# Side-chain changes in a minibinder against a Roadblock/LC7 protein

The target is a Roadblock/LC7 domain-containing protein from a Thermoplasmatales archaeon.

Target sequence: MKSMTKNYKEILRELEMEKGVEGVFIVSRDGLPVYTNIENFHVEVFSAMVATILSSAEIAIDEIKGGVPKFVVIEGKNRKIVVGGAGPDYLIAVVTSPDVEFLDLMQKIGKELGKND

Starting binder: SEEEKEREKEEIREALLTLIGIKKNALKKVQERHAKREGEMAEQDARTIRKLKRDIRIVKRALAALLAE

This is the structural model for those sequences.
Amino acid sequence: MKSMTKNYKEILRELEMEKGVEGVFIVSRDGLPVYTNIENFHVEVFSAMVATILSSAEIAIDEIKGGVPKFVVIEGKNRKIVVGGAGPDYLIAVVTSPDVEFLDLMQKIGKELGKND
Amino acid sequence: SEEEKEREKEEIREALLTLIGIKKNALKKVQERHAKREGEMAEQDARTIRKLKRDIRIVKRALAALLAE
Repeated sequence: MKSMTKNYKEILRELEMEKGVEGVFIVSRDGLPVYTNIENFHVEVFSAMVATILSSAEIAIDEIKGGVPKFVVIEGKNRKIVVGGAGPDYLIAVVTSPDVEFLDLMQKIGKELGKND
Repeated sequence: SEEEKEREKEEIREALLTLIGIKKNALKKVQERHAKREGEMAEQDARTIRKLKRDIRIVKRALAALLAE
């Protein structure tokens, strides 16, 4: 039996406490918002877009026989978004300031929520 | 301002419609390719088709939510 559901609150708390992390989101693979720590945020379009971005990355890497994506990083002028799979049904998106080095953090998330291939 | 909010909403609406069109065109192309392939390549196409169909649903739902505001 997978135990991912029992640990994700703890993982989210750790992410939210990391320096430079401005927002943490759990989104279903169907693009529905599940959790966020950001108040007064219209999450519906954001959730839909990150879900389809991850889906598009999966399609693209599969086309070149590259397996599954570990992360998708979106670097904007003022913010970064990092998106990673969280098991078969969910994804996690983290919004950070632009200079944050946090791939180690995303690997930690992946280990706690499940394994990406 | 109210004018800025409406302009941003219209820009988002146009982007979502464009994305739906892009995904529909990709879906059509993969479906045509799928009809000609077998084995692992056909399985790859099937995965891509499922994801593209799901993506279209996701974007349509986001569009509906935006327009209901």

All structures and changes in binding described here are computed, not measured.

## K23N + R54L

In the starting binder, our first incumbent, K23 on helix 1 hydrogen-bonds to target S56, and R54 on helix 2 packs against target R29. Incorporating K23N + R54L is predicted to reduce affinity.

N23 finds no lasting partner, L54 rests against target D30, and binder K51 stops packing against target E58. The shorter side chains probably cannot reach the original partners. The incumbent stays.

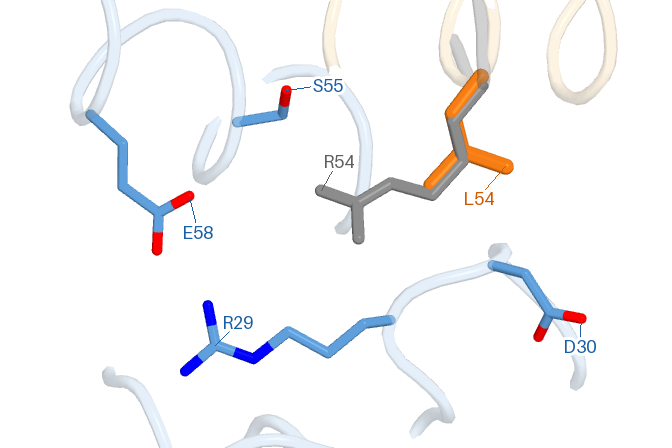
R54L near target R29, D30, S55 and E58, with the old side chain gray, the new one orange and target residues blue. Each close-up shows one of several predicted models, with close polar atoms joined by dashes; the description keeps to bonds found in a majority of the models.

## I22E + R61N

Binder I22 makes no steady target contact, while R61 hydrogen-bonds to the backbone of target D30 and packs against target L32. The I22E + R61N variant performs better than the incumbent in the prediction.

Neither new residue holds a contact, but binder R57 gains a salt bridge to target D30. That pairing may offset the loss of R61, though neither change can be credited alone. Both carry forward.

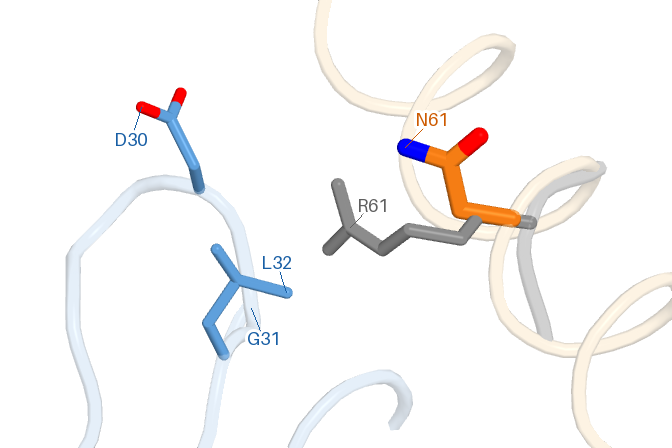
R61N beside target D30, G31 and L32.

## R50F + I58A

On helix 2, binder R50 has no steady partner, and I58 packs against target D30, G31, A48 and T52. With R50F + I58A, predicted binding improves.

F50 remains unpartnered, and A58 only grazes the old neighbors. The bridge from binder R57 disappears, but binder R54, V59 and A62 gain packing against target D30, M49 and V45, respectively. A smaller residue at 58 may let the helix settle closer, although F50 could also contribute. This variant becomes the incumbent.

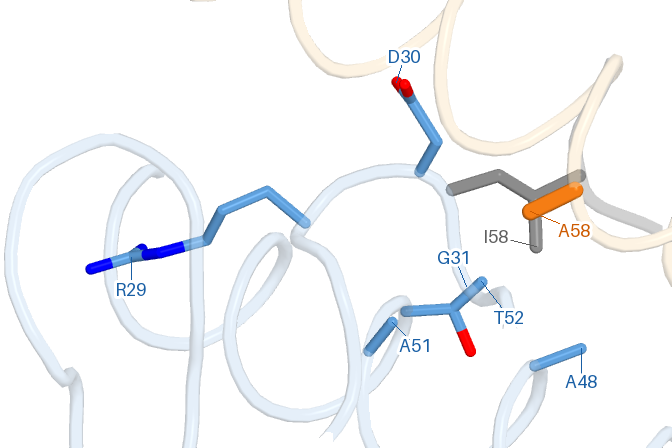
I58A among target D30, G31, A48 and T52.

## E40R + L66F

Binder E40 holds no target contact, and L66, near the end of helix 2, brushes target H42. With E40R + L66F in place, the model suggests weaker binding.

R40 also lacks a partner, while F66 packs against target H42 and V45. The added packing does not explain the decline, and the incumbent is retained.

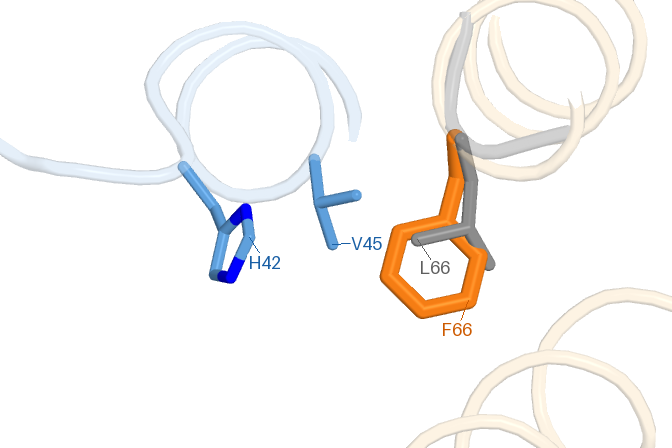
L66F beside target H42 and V45.

## K23S + R54N

Binder K23 hydrogen-bonds to target S56, and R54 now lies against both target R29 and D30. Incorporating K23S + R54N is expected to reduce affinity sharply.

The variant cannot be placed reliably on the target, so its contacts are unknown. As with K23N + R54L, side-chain reach or positive charge may matter at one or both positions. Neither change is kept.

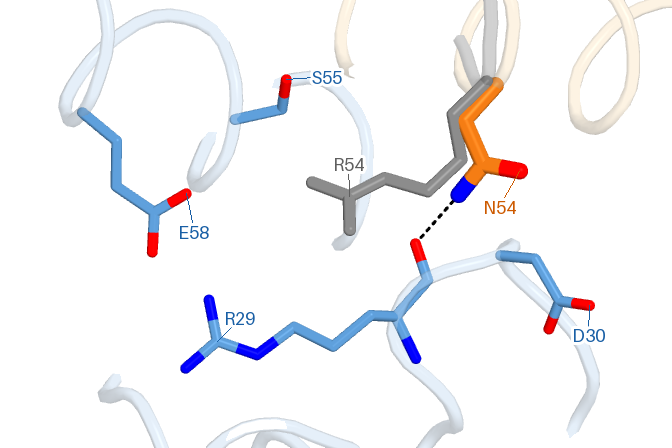
R54N with target R29, D30, S55 and E58.

## R33S + E40H

Binder R33, on helix 1, forms a salt bridge with target E63, whereas E40 has no steady partner. The R33S + E40H variant is predicted to perform far worse than the incumbent.

Neither replacement engages the target, though binder L16 gains packing against target V45. Serine is short and neutral, making the lost bridge the likeliest cause. The incumbent stands.

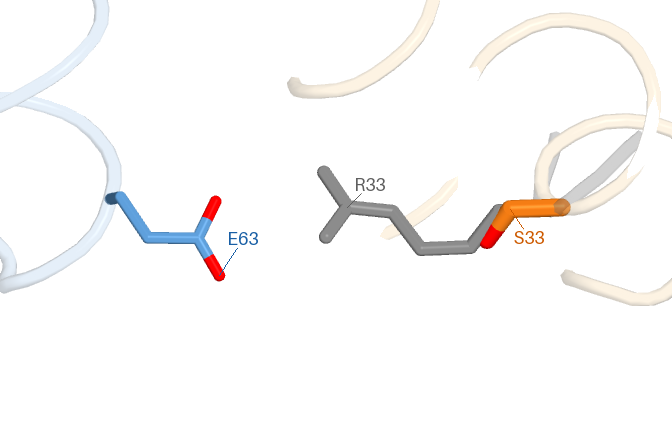
R33S and target E63.

## L19W + R47M

Binder L19 packs against target M49, and R47 forms a salt bridge with target D62. Under L19W + R47M, computed binding deteriorates greatly.

W19 reaches target M49 and T52, but M47 engages nothing. Binder L16 shifts from target M49 to V45, binder V59 also leaves M49, and binder K23 loses its hydrogen bond. Binder D45 ends up near the like-charged target E63. Tryptophan may wedge the surfaces apart while methionine forfeits a charge pair. Both changes are dropped.

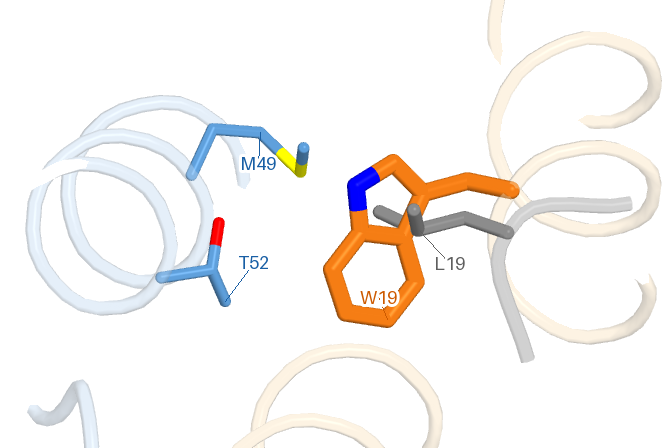
L19W beside target M49 and T52.

## N25A + T48S

Binder N25 has no lasting contact, and T48 packs against target I59. With N25A + T48S in place, the binder is expected to bind about as well as the incumbent.

A25 makes no contact, and S48 still meets target I59, so threonine's methyl group appears dispensable. Binder Q44 gains packing against target D62, while binder D45 approaches the acidic target E63. With no clear gain, the incumbent remains.

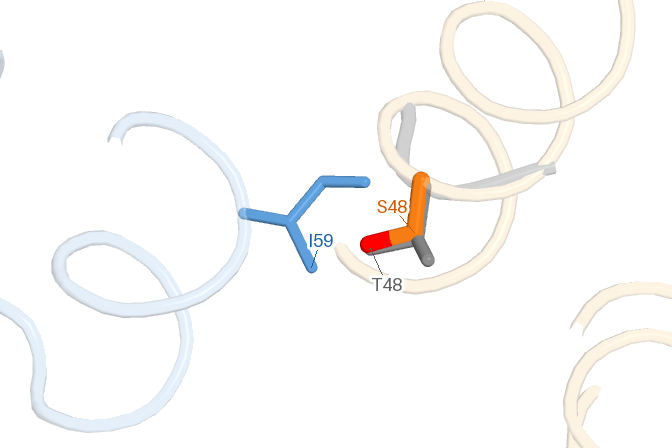
T48S next to target I59.

## R33N + A58V

Binder R33 pairs with target E63, and A58 lightly touches target D30, G31, A48 and T52. Incorporating R33N + A58V is predicted to lower affinity substantially.

N33 loses the bridge. V58 packs against target D30, A48 and T52, and binder I12 meets target H42, but binder R54 and A62 lose their packing against target D30 and V45. Valine may prop the helix away, though the missing bridge could account for the decline by itself. The variant is set aside.

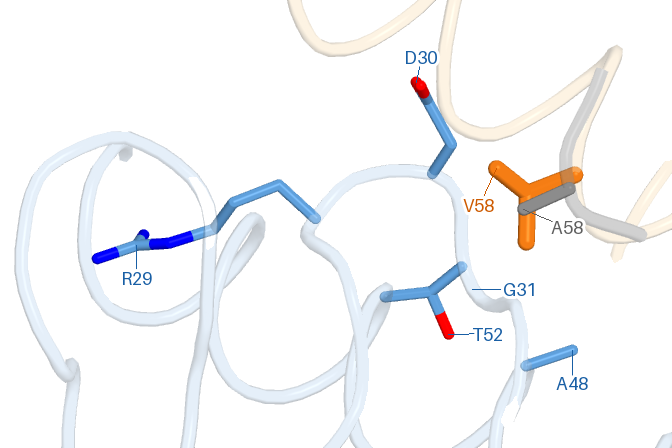
A58V among target D30, G31, A48 and T52.

## D55S + A65I

Binder D55 packs against target T52 and hydrogen-bonds to target S55, while A65 rests against target E44. The D55S + A65I variant performs far worse than the incumbent in the model.

No dependable binding arrangement emerges. Serine may be a poor substitute for the hydrogen-bonding carboxylate, or isoleucine may crowd a spot that suits alanine. The incumbent is unchanged.

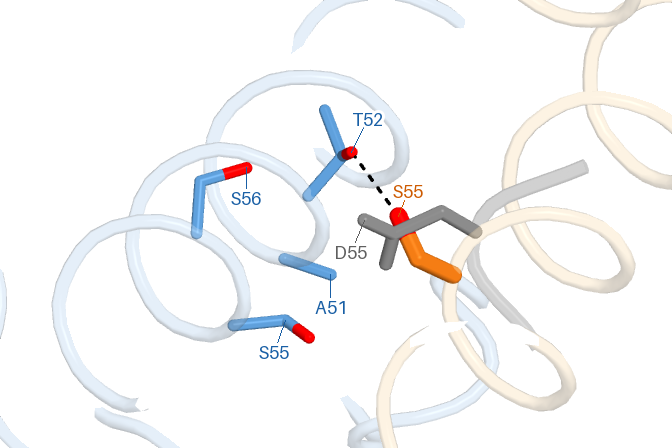
D55S with target A51, T52, S55 and S56.

## K29E + Q44R

Binder K29, on helix 1, has no steady partner, and Q44, on helix 2, hydrogen-bonds to the backbone of target D62. For K29E + Q44R, the prediction is that binding improves.

E29 makes no contact. R44 keeps the backbone bond, adds a salt bridge to target D62, and packs against target D62 and K65. Binder L16 also picks up target V45. The new charge pair plausibly outweighs repulsion from target K65, although E29 may contribute indirectly. Both changes enter the incumbent.

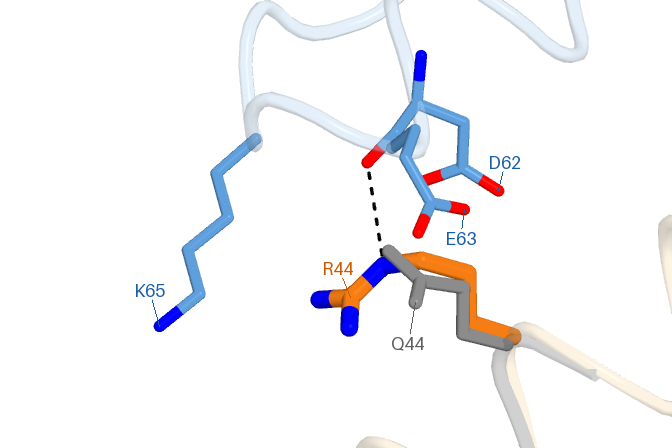
Q44R beside target D62, E63 and K65.

## K51Y + D55H

Binder K51 packs against target E58 and I59 and forms a salt bridge with that glutamate. One turn along, binder D55 meets target T52 and S55. With K51Y + D55H in place, modelled binding is much weaker.

The placement is too uncertain for contacts to be read. Rings in place of these charged side chains may disturb both fit and polar pairing at the center of the interface. Neither is adopted.

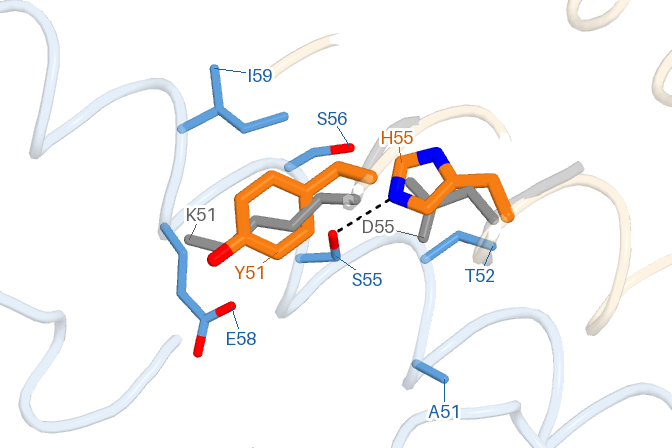
K51Y + D55H with target T52, S55, E58 and I59.

## R54L + N61V

Binder R54 lies against target R29 and D30, while N61 skims target L32. Incorporating R54L + N61V is expected to cut affinity severely.

L54 and V61 make only glancing contact with those residues. Binder R44 loses its packing against target D62 and K65, and binder L16 leaves target V45. As with K23N + R54L, leucine seems to cover this target loop less well than arginine. The incumbent holds.

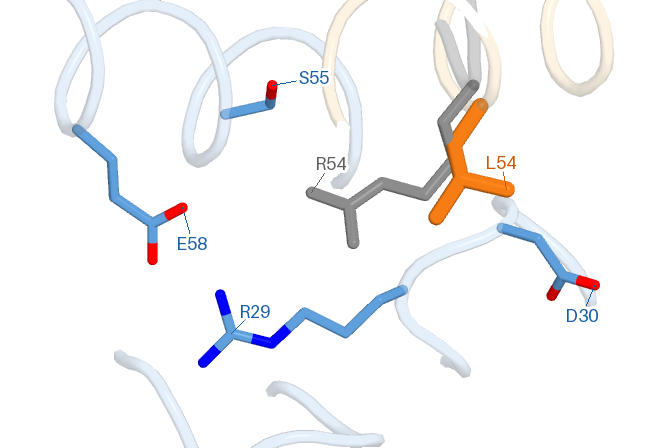
R54L near target R29, D30, S55 and E58.

## R47H + R57Y

Binder R47 bridges to target D62, and R57 only brushes target D30. The R47H + R57Y variant is computed to perform far worse than the incumbent.

H47 has no steady partner, and Y57 stays marginal. Binder R44 stops packing against target D62, and binder L16 against target V45. Histidine, shorter and mostly neutral, probably cannot replace arginine's charge pairing, just as methionine did not. The changes are discarded.

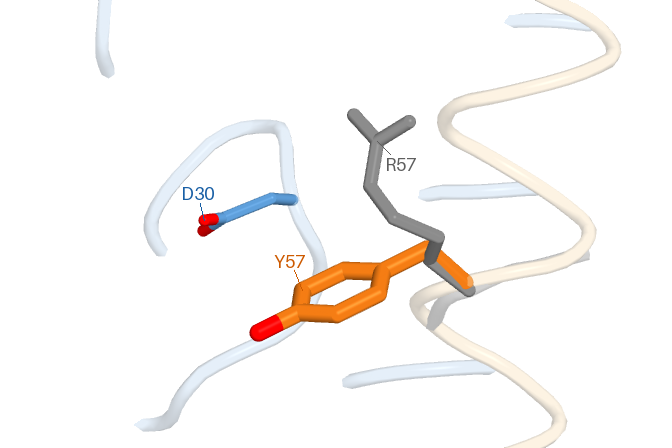
R57Y near target D30.

## R33P + R57K

Here binder R33 still pairs with target E63, and R57 lies at the fringe of target D30. With R33P + R57K, predicted binding deteriorates steeply.

Neither new residue holds a contact. Binder R37 takes over the bridge to target E63, yet this does not rescue the variant. The bridge's geometry may matter, and proline may also distort helix 1. The incumbent is kept.

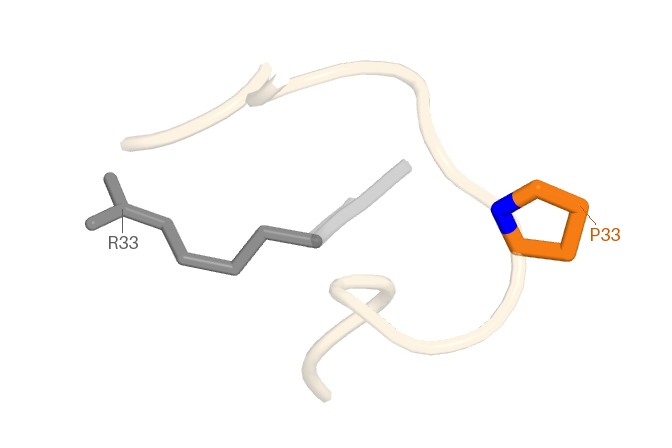
R33P, with the old binder laid onto the new pose and no target residue close enough to draw.

## K51N + R54T

Binder K51 engages target E58 and I59, and R54 spans target R29 and D30. With K51N + R54T in place, the binder is expected to bind far more weakly.

N51 retains only target I59, and T54 only target D30. Shortening these residues removes both packing and the bridge to target E58, which likely explains the drop. The incumbent stays.

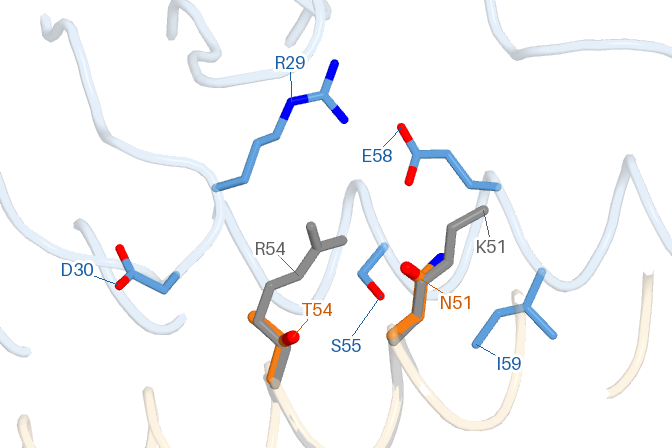
K51N + R54T with target R29, D30, E58 and I59.

## R47Y + D55K

Binder R47 pairs with target D62, and D55 sits against target T52 and S55. Incorporating R47Y + D55K is predicted to reduce affinity greatly.

The model yields no trustworthy complex. Tyrosine cannot form the salt bridge, and lysine brings extra length and opposite charge to a site that seems to suit a short hydrogen-bond acceptor. Neither change carries forward.

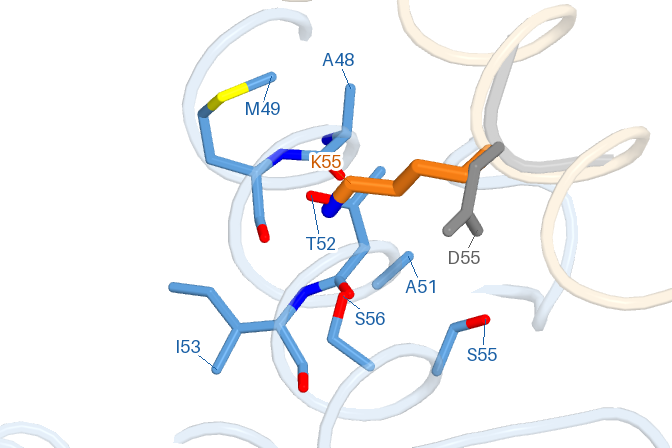
D55K near target T52, S55 and S56, with the variant laid onto the earlier design's pose.

## R44H + D55M

Binder R44 bonds to the side chain and backbone of target D62 and packs against target K65, while D55 hydrogen-bonds to target S55. The R44H + D55M variant performs far worse than the incumbent in the prediction.

H44 packs against target D62 and E63 and hydrogen-bonds to the latter, but forms no salt bridge. M55 packs against target T52 and S55 without a hydrogen bond. Binder R54 gains a bridge to target D30 and N61 meets target L32, but binder K23, R33 and V59 lose their partners. The new contacts apparently cannot repay these losses, and the incumbent remains.

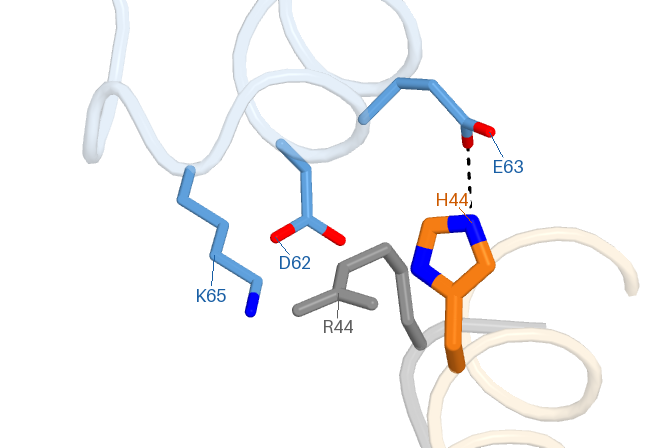
R44H beside target D62, E63 and K65.

## The resulting design

The best design carries I22E + K29E + Q44R + R50F + I58A + R61N. It is predicted to bind far better than the starting binder, with a confidently modelled interface.

Final binder: SEEEKEREKEEIREALLTLIGEKKNALKEVQERHAKREGEMAERDARTIFKLKRDIRAVKNALAALLAE

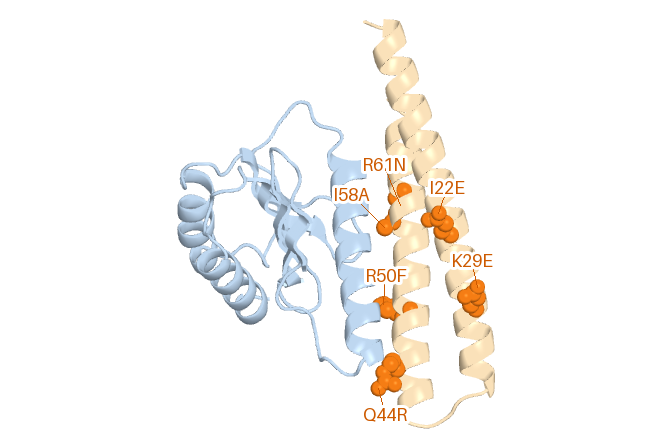
The final complex, with the target pale blue, the binder pale orange and side chains that differ from the start as orange spheres.

## What this target wants from a binder

The predictions favor long, positively charged side chains facing the target's acidic helix: binder R33 for target E63, R44 and R47 for target D62, and K51 for target E58. They also favor binder K23 reaching target S56, R54 covering target R29 and D30, and the short carboxylate of D55 meeting target S55.

Nonpolar contacts complete the modelled interface. Binder I12, L16, L19, V59 and A62 cover the patch around target V45 and M49, while binder L52 and T48 meet target I59. Serine appears adequate at binder position 48, and alanine accompanies a predicted gain at 58.

The predictions argue against shortening or neutralizing those basic residues, replacing binder D55, or putting proline in helix 1. Variants with extra bulk at binder positions 19, 58, 65 or 66 also fare worse in the model, even where new packing appears. Because every variant pairs changes, these preferences remain inferences, strongest where different replacements at one position point the same way.